# Side-chain changes in a minibinder against a RidA family protein

The target was a RidA family protein from a Chloroflexota bacterium. Its binding site consisted mostly of loops, which offered exposed backbone groups alongside hydrophobic, polar and charged side chains.

Target sequence: MPKKAINPDGLFKANFYSQGVRAGNTVFIAGQVGAVAAGTVAGGGNDFKAEAKQAMENIRKVVETAGGKMSDVVRLTCFMTDMGLGKDLYPAIEAAFPGVKPAVTAIVVKSLGSLTYKVEIEGTAVIE

The starting minibinder, 64 residues long: MFPIDEYEYEKAKTMNQDEFVKFMIKFAKKHGMAEGASDEELEKGYKQEYPSWKRRVEREKRRQ

Structure prediction before any mutation:
Amino acid sequence: MPKKAINPDGLFKANFYSQGVRAGNTVFIAGQVGAVAAGTVAGGGNDFKAEAKQAMENIRKVVETAGGKMSDVVRLTCFMTDMGLGKDLYPAIEAAFPGVKPAVTAIVVKSLGSLTYKVEIEGTAVIE
Amino acid sequence: MFPIDEYEYEKAKTMNQDEFVKFMIKFAKKHGMAEGASDEELEKGYKQEYPSWKRRVEREKRRQ
Repeated sequence: MPKKAINPDGLFKANFYSQGVRAGNTVFIAGQVGAVAAGTVAGGGNDFKAEAKQAMENIRKVVETAGGKMSDVVRLTCFMTDMGLGKDLYPAIEAAFPGVKPAVTAIVVKSLGSLTYKVEIEGTAVIE
Repeated sequence: MFPIDEYEYEKAKTMNQDEFVKFMIKFAKKHGMAEGASDEELEKGYKQEYPSWKRRVEREKRRQ
């Protein structure tokens, strides 16, 4: 089965991984942080709602570049740096996936790839 | 994986804003995370992010 690398314009481009990989009808979405194109945190790192919204927008960019839509997302795994962030994270998921109800795991970790990232979200989409 | 290690994380807890901004720019460039961003953009962004980092450090101290 051929695999296609998905690297949307406006997202970070890395030397050693893709922002997504489409294999057949399945899209694997690499963890998306709440960063803008420069790699700095949306809302200056002081507005977690803006950070969470940006993470969801980055997921949208990957899935749409892969030929899908947000309603094709069936799985999200969310990594947070503090338990108190859930109160703003879960509404951001609902806003990004209205009526979709993907399977969701959310866990707290000590740190993400940069000191100021507070959320990272990976996912899987199935395009039919 | 891995950009940040535990030594860097613990050392960053002691940084003032100037040190933090310089560290973050160097860190981002070392790991290819700043391509297409000017030094000015990175400096502005990390200055804005420093208070959030300090609040996280303070929160961790209270939980010990």

All structures were modeled, and every effect on binding is a computed estimate that has not been checked by experiment.

In the starting model, binder residues I4, Y9, F23, M24 and W53 gathered around target L115. The binder's first helix formed salt bridges with target K110, while its third helix ran along the target loop from T40 to N46 and reached target D82. Each variant was made from, and compared with, the best design so far, called the incumbent.

## R63Q

R63Q was predicted to be neutral and was not kept. Arginine in the binder's third helix had formed a salt bridge with target D82, which glutamine only grazed. Binder R59 also paired with D82, perhaps making a second positive charge dispensable.

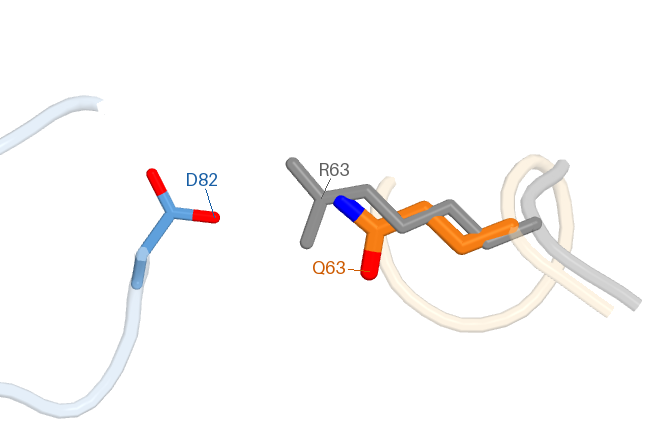
R63Q beside target D82, with the old side chain in gray, the new one in orange and target residues in blue. Throughout, dashed lines are the polar contacts of just the one model drawn; the text goes by what most predictions agree on, which may be fewer bonds.

## M24F

With M24F, predicted affinity was much lower. Methionine in the second helix had rested against target L115, but the variant could not be placed reliably on the target. A rigid ring may have been too bulky here, although there were no dependable contacts to confirm this.

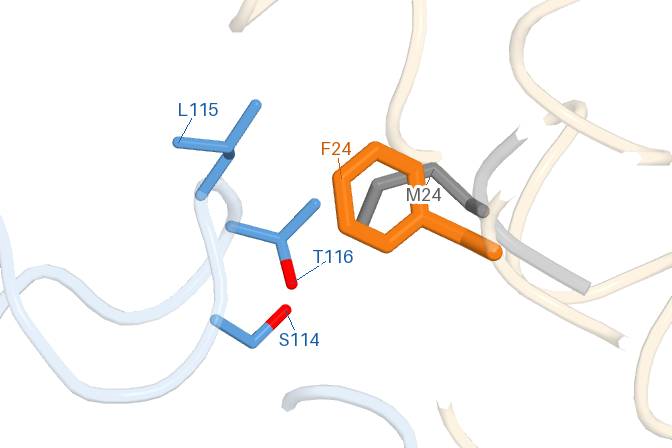
M24F with target S114, L115 and T116.

## M24Q

M24Q gave higher predicted affinity and became the incumbent. Glutamine preserved the packing against target L115 and added a hydrogen bond to target S114. Elsewhere, binder M1 gained contact with target V33 and Y117, and binder I4 with target S114. Glutamine is about as long as methionine but ends in an amide, which probably suited a spot with both hydrophobic and polar neighbors.

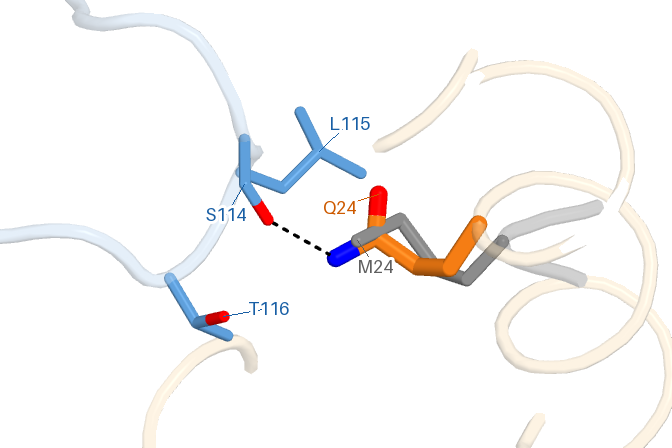
M24Q with target S114, L115 and T116.

## A34T

Predicted affinity was essentially unchanged by A34T, so the incumbent stayed. Alanine in this binder loop had only brushed target A38, and threonine made similarly faint contact with target A37 and A38.

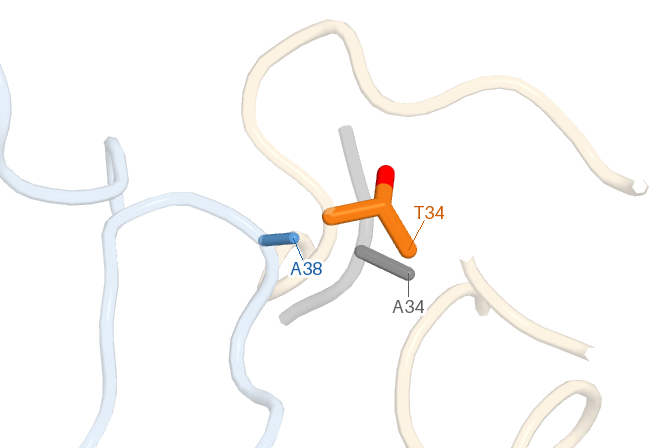
A34T near target A38.

## R56Y

R56Y was predicted to be deleterious. From the third helix, arginine had packed against target T81 and hydrogen-bonded to the backbone of target L115 and Y117. Tyrosine instead bonded to the backbone of target K110, and binder I4 lost contact with target S114. A single hydroxyl was probably a poor substitute for a guanidinium group, which can donate to several carbonyls at once.

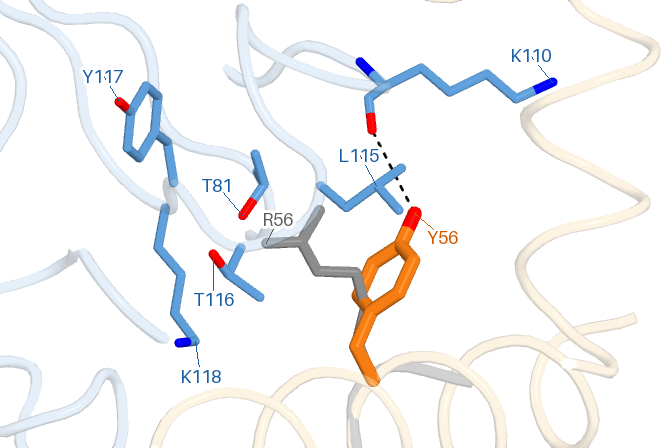
R56Y among target T81, K110, L115 and Y117.

## M33L/G45H/W53I

The combination M33L/G45H/W53I had much lower predicted affinity. In the incumbent, loop residue M33 lay against target F12 and Y117, while in the third helix G45 skimmed target T40 and W53 contacted target L115. The variant had no trustworthy bound arrangement. Removing tryptophan's broad surface was one plausible cost, but the changes could not be judged separately.

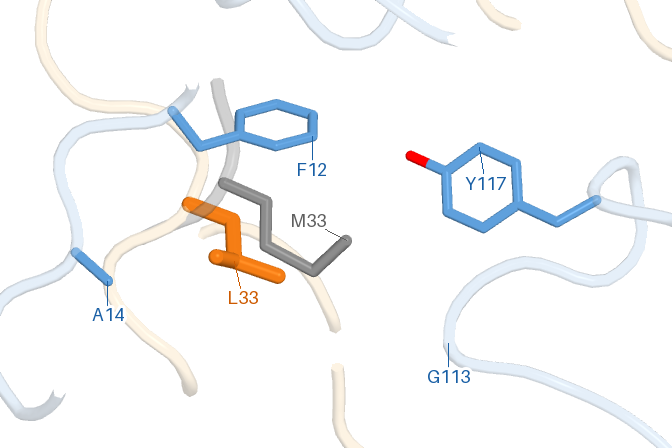
M33L with target F12, A14, G113 and Y117.

## I4V

I4V was predicted to be beneficial and was carried forward. Like isoleucine, valine in the binder's N-terminal loop packed against target S114 and L115, but its backbone also hydrogen-bonded to target S111 and to the backbone of target L112. Binder Q24 gained a bond to the target L115 backbone, and binder F27 met target G113. Removing one carbon may have let the two main chains settle closer together.

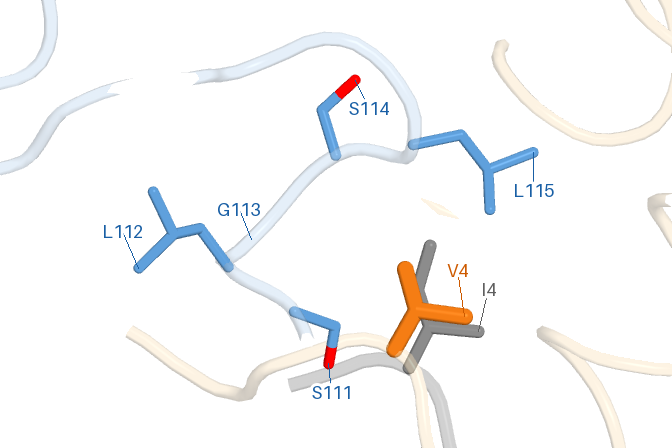
I4V along the target loop from S111 to L115.

## M33Y

M33Y left predicted affinity about the same and was not adopted. Methionine had contacted target F12, whereas tyrosine also reached target F16 and G113, and the backbone of binder M1 gained a hydrogen bond to target E120. The extra contacts brought no clear advantage.

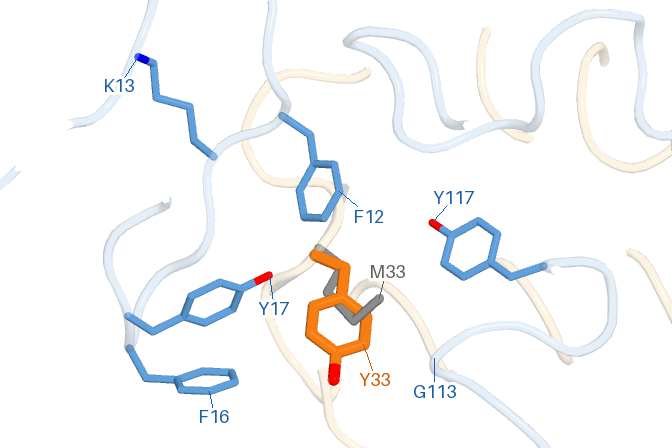
M33Y with target F12, F16 and G113.

## P3T/A37Y/P51L

For P3T/A37Y/P51L, predicted affinity was far lower. In the binder's loops, P3 had packed against target L112, whereas threonine hardly reached target G113; tyrosine at binder position 37 kept contact with target A38 and added target A37. Position 51, in the third helix, stayed marginal to target N46. Binder M1 lost target V33, G113 and Y117. A disturbed N-terminal segment may have outweighed new packing elsewhere, though no single change was isolated.

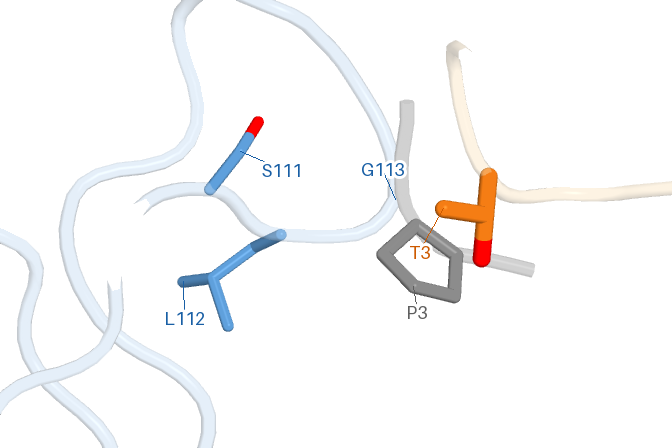
P3T beside target S111, L112 and G113.

## A34F

A34F lowered predicted affinity. Unlike alanine, which scarcely met target A38, phenylalanine packed against target F12 and G39. However, binder M33 lost target F12 and binder Y46 lost target T40, suggesting that the ring made its contacts by displacing others.

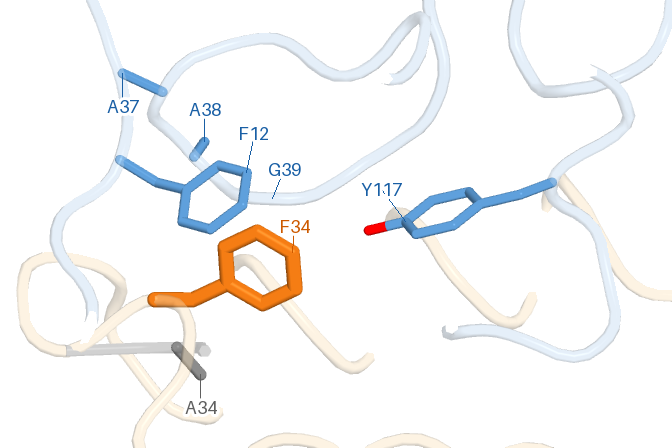
A34F with target F12, A38 and G39.

## Q24M

The reversion Q24M was predicted to be strongly deleterious. Methionine still lay against target L115 but could not reproduce glutamine's hydrogen bonds to target S114 and the L115 backbone. Binder M1, P3 and V4 also lost contacts. The amide therefore seemed to help hold the target loop in register with the binder's N-terminal segment.

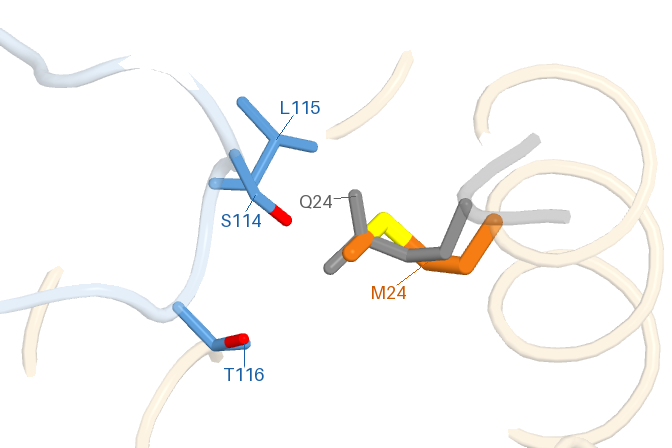
Q24M with target S114, L115 and T116.

## A37K/S52Q/R56E

Predicted affinity was much lower with A37K/S52Q/R56E. Lysine loosened the binder loop's contact with target A38. In the third helix, glutamine packed against target G45 but lost serine's hydrogen bonds to that residue's backbone and to target K118. Glutamate gave up arginine's contacts with target T81, L115 and Y117, and binder Q48 lost its bond to target N46. A carboxylate cannot donate to backbone carbonyls, and the combined loss of hydrogen bonds probably mattered.

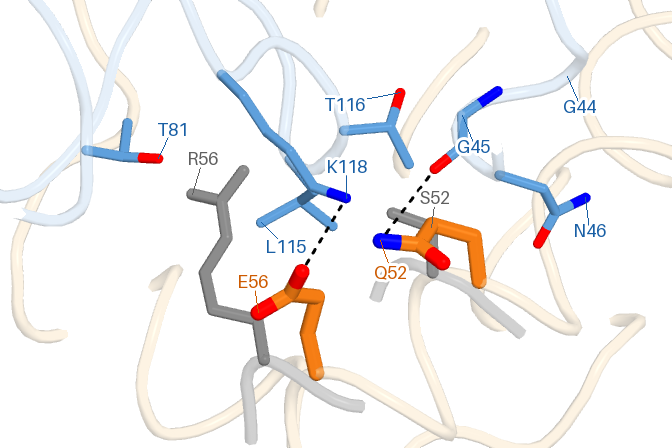
S52Q/R56E with target G45, T81, L115 and K118.

## V4Y

V4Y was predicted to be deleterious. Tyrosine kept the packing against target S114 and L115 and bonded to the L115 backbone, but valine's main-chain bonds to target S111 and L112 disappeared. Binder M1 and P3 also lost packing, consistent with a large side chain pushing this segment out of place.

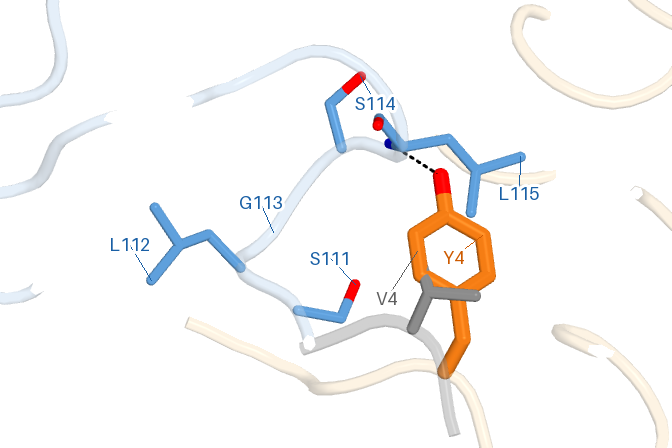
V4Y along target S111 to L115.

## Y9K

Y9K, in the first helix, gave far lower predicted affinity. Tyrosine had lain against target K110 and S111; lysine instead bonded to the K110 backbone and touched target L115. Binder E10 lost its salt bridge with K110, and binder Q24 its bond to the L115 backbone. Both losing the ring and placing a positive charge near a target lysine may have contributed.

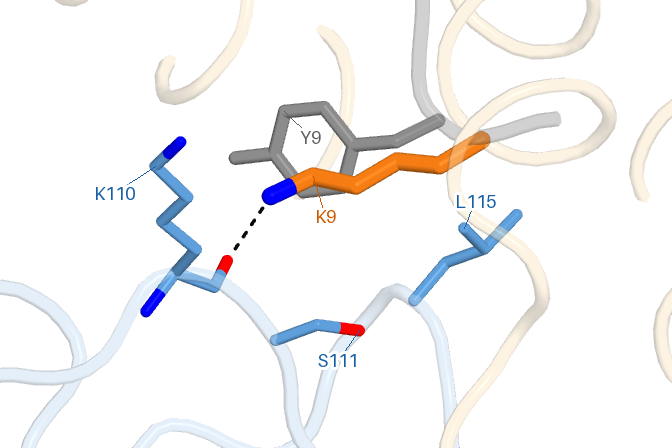
Y9K with target K110, S111 and L115.

## V4I/E35N/S52A

Together, V4I/E35N/S52A lowered predicted affinity. Isoleucine kept its contacts with target L112 and L115 but lost those with target S111 and S114. Alanine packed against target G45 without serine's hydrogen bonds. In the binder loop, E35 had been peripheral to target K13 and N15, whereas asparagine contacted target F12 and bonded to the target A37 backbone. The result agreed with the earlier preference for valine, without showing what each change contributed.

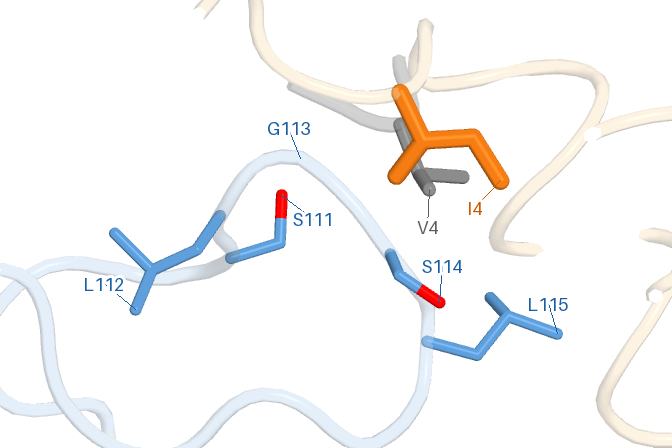
V4I along target S111 to L115.

## F2V/M33Y/A34T

F2V/M33Y/A34T was predicted to be beneficial and became the incumbent. Valine gave up phenylalanine's contact with target F16 and made little of its own. Tyrosine extended methionine's packing against target F12 to target A14, Y17 and G113, and threonine turned a faint contact with target A38 into a hydrogen bond to its backbone. The backbones of binder M1 and K30 gained bonds to target E120 and N15, respectively.

M33Y and A34T had each been neutral alone, the latter in an earlier incumbent, and F2V was never tried separately. The gain could thus have come from F2V or from cooperation among the changes.

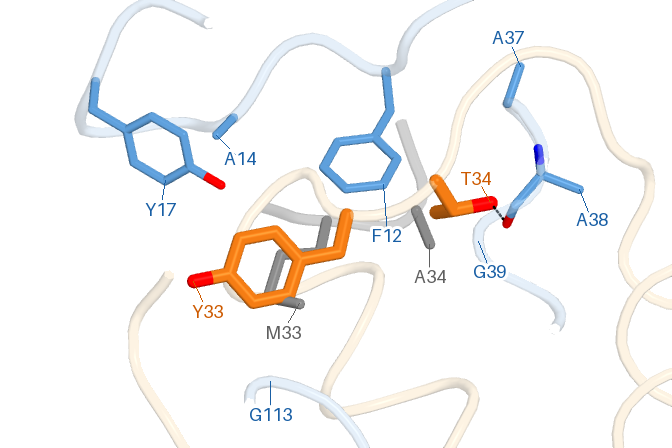
M33Y/A34T with target F12, A14, Y17, A38 and G113.

## R63M

R63M made no appreciable difference to predicted affinity and was not retained. The salt bridge to target D82 vanished, and methionine found no lasting partner. As with glutamine, the result suggested that this bridge contributed little.

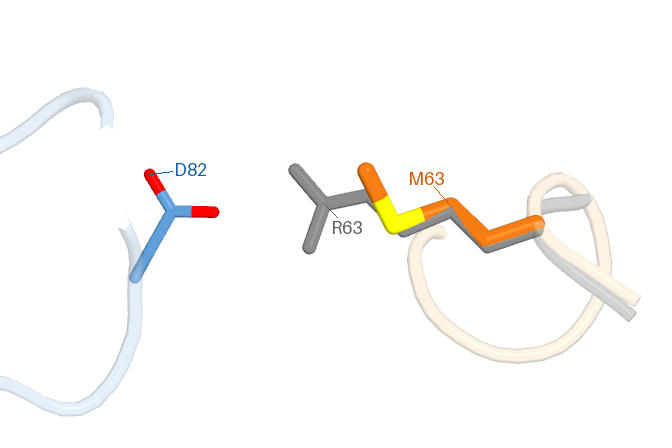
R63M beside target D82.

## What the predictions favored

The best design carried F2V/I4V/M24Q/M33Y/A34T, and its predicted affinity was much higher than that of the start, with a confidently modeled interface.

Final sequence: MVPVDEYEYEKAKTMNQDEFVKFQIKFAKKHGYTEGASDEELEKGYKQEYPSWKRRVEREKRRQ

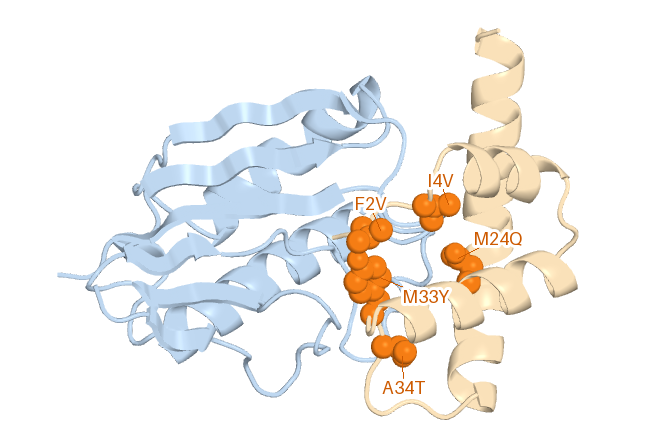
The final complex, with the target in pale blue, the binder in pale orange and side chains that differ from the start as orange spheres.

The predictions favored a binder that surrounded target L115 with hydrophobic side chains, including F20, F23 and W53, while hydrogen-bonding to the loop that carried it. Binder position 24 did best with glutamine, which both packed and bonded, and position 4 with compact valine, which accompanied close backbone pairing. Beside target K110, position 9 favored tyrosine over lysine.

In the binder's third helix, the models preferred arginine at 56 as a donor to the target backbone. Serine at 52 and proline at 3 also appeared useful, although they were changed only in combinations. Tyrosine at 33 and threonine at 34, facing target F12 and A38, were favored as a set with valine at 2, while position 63 tolerated uncharged replacements.

The predictions argued against bulky rings at binder positions 4, 24 and 34, against lysine at 9, and against giving up the hydrogen bonds that positions 24 and 56 made to the target loop around L115.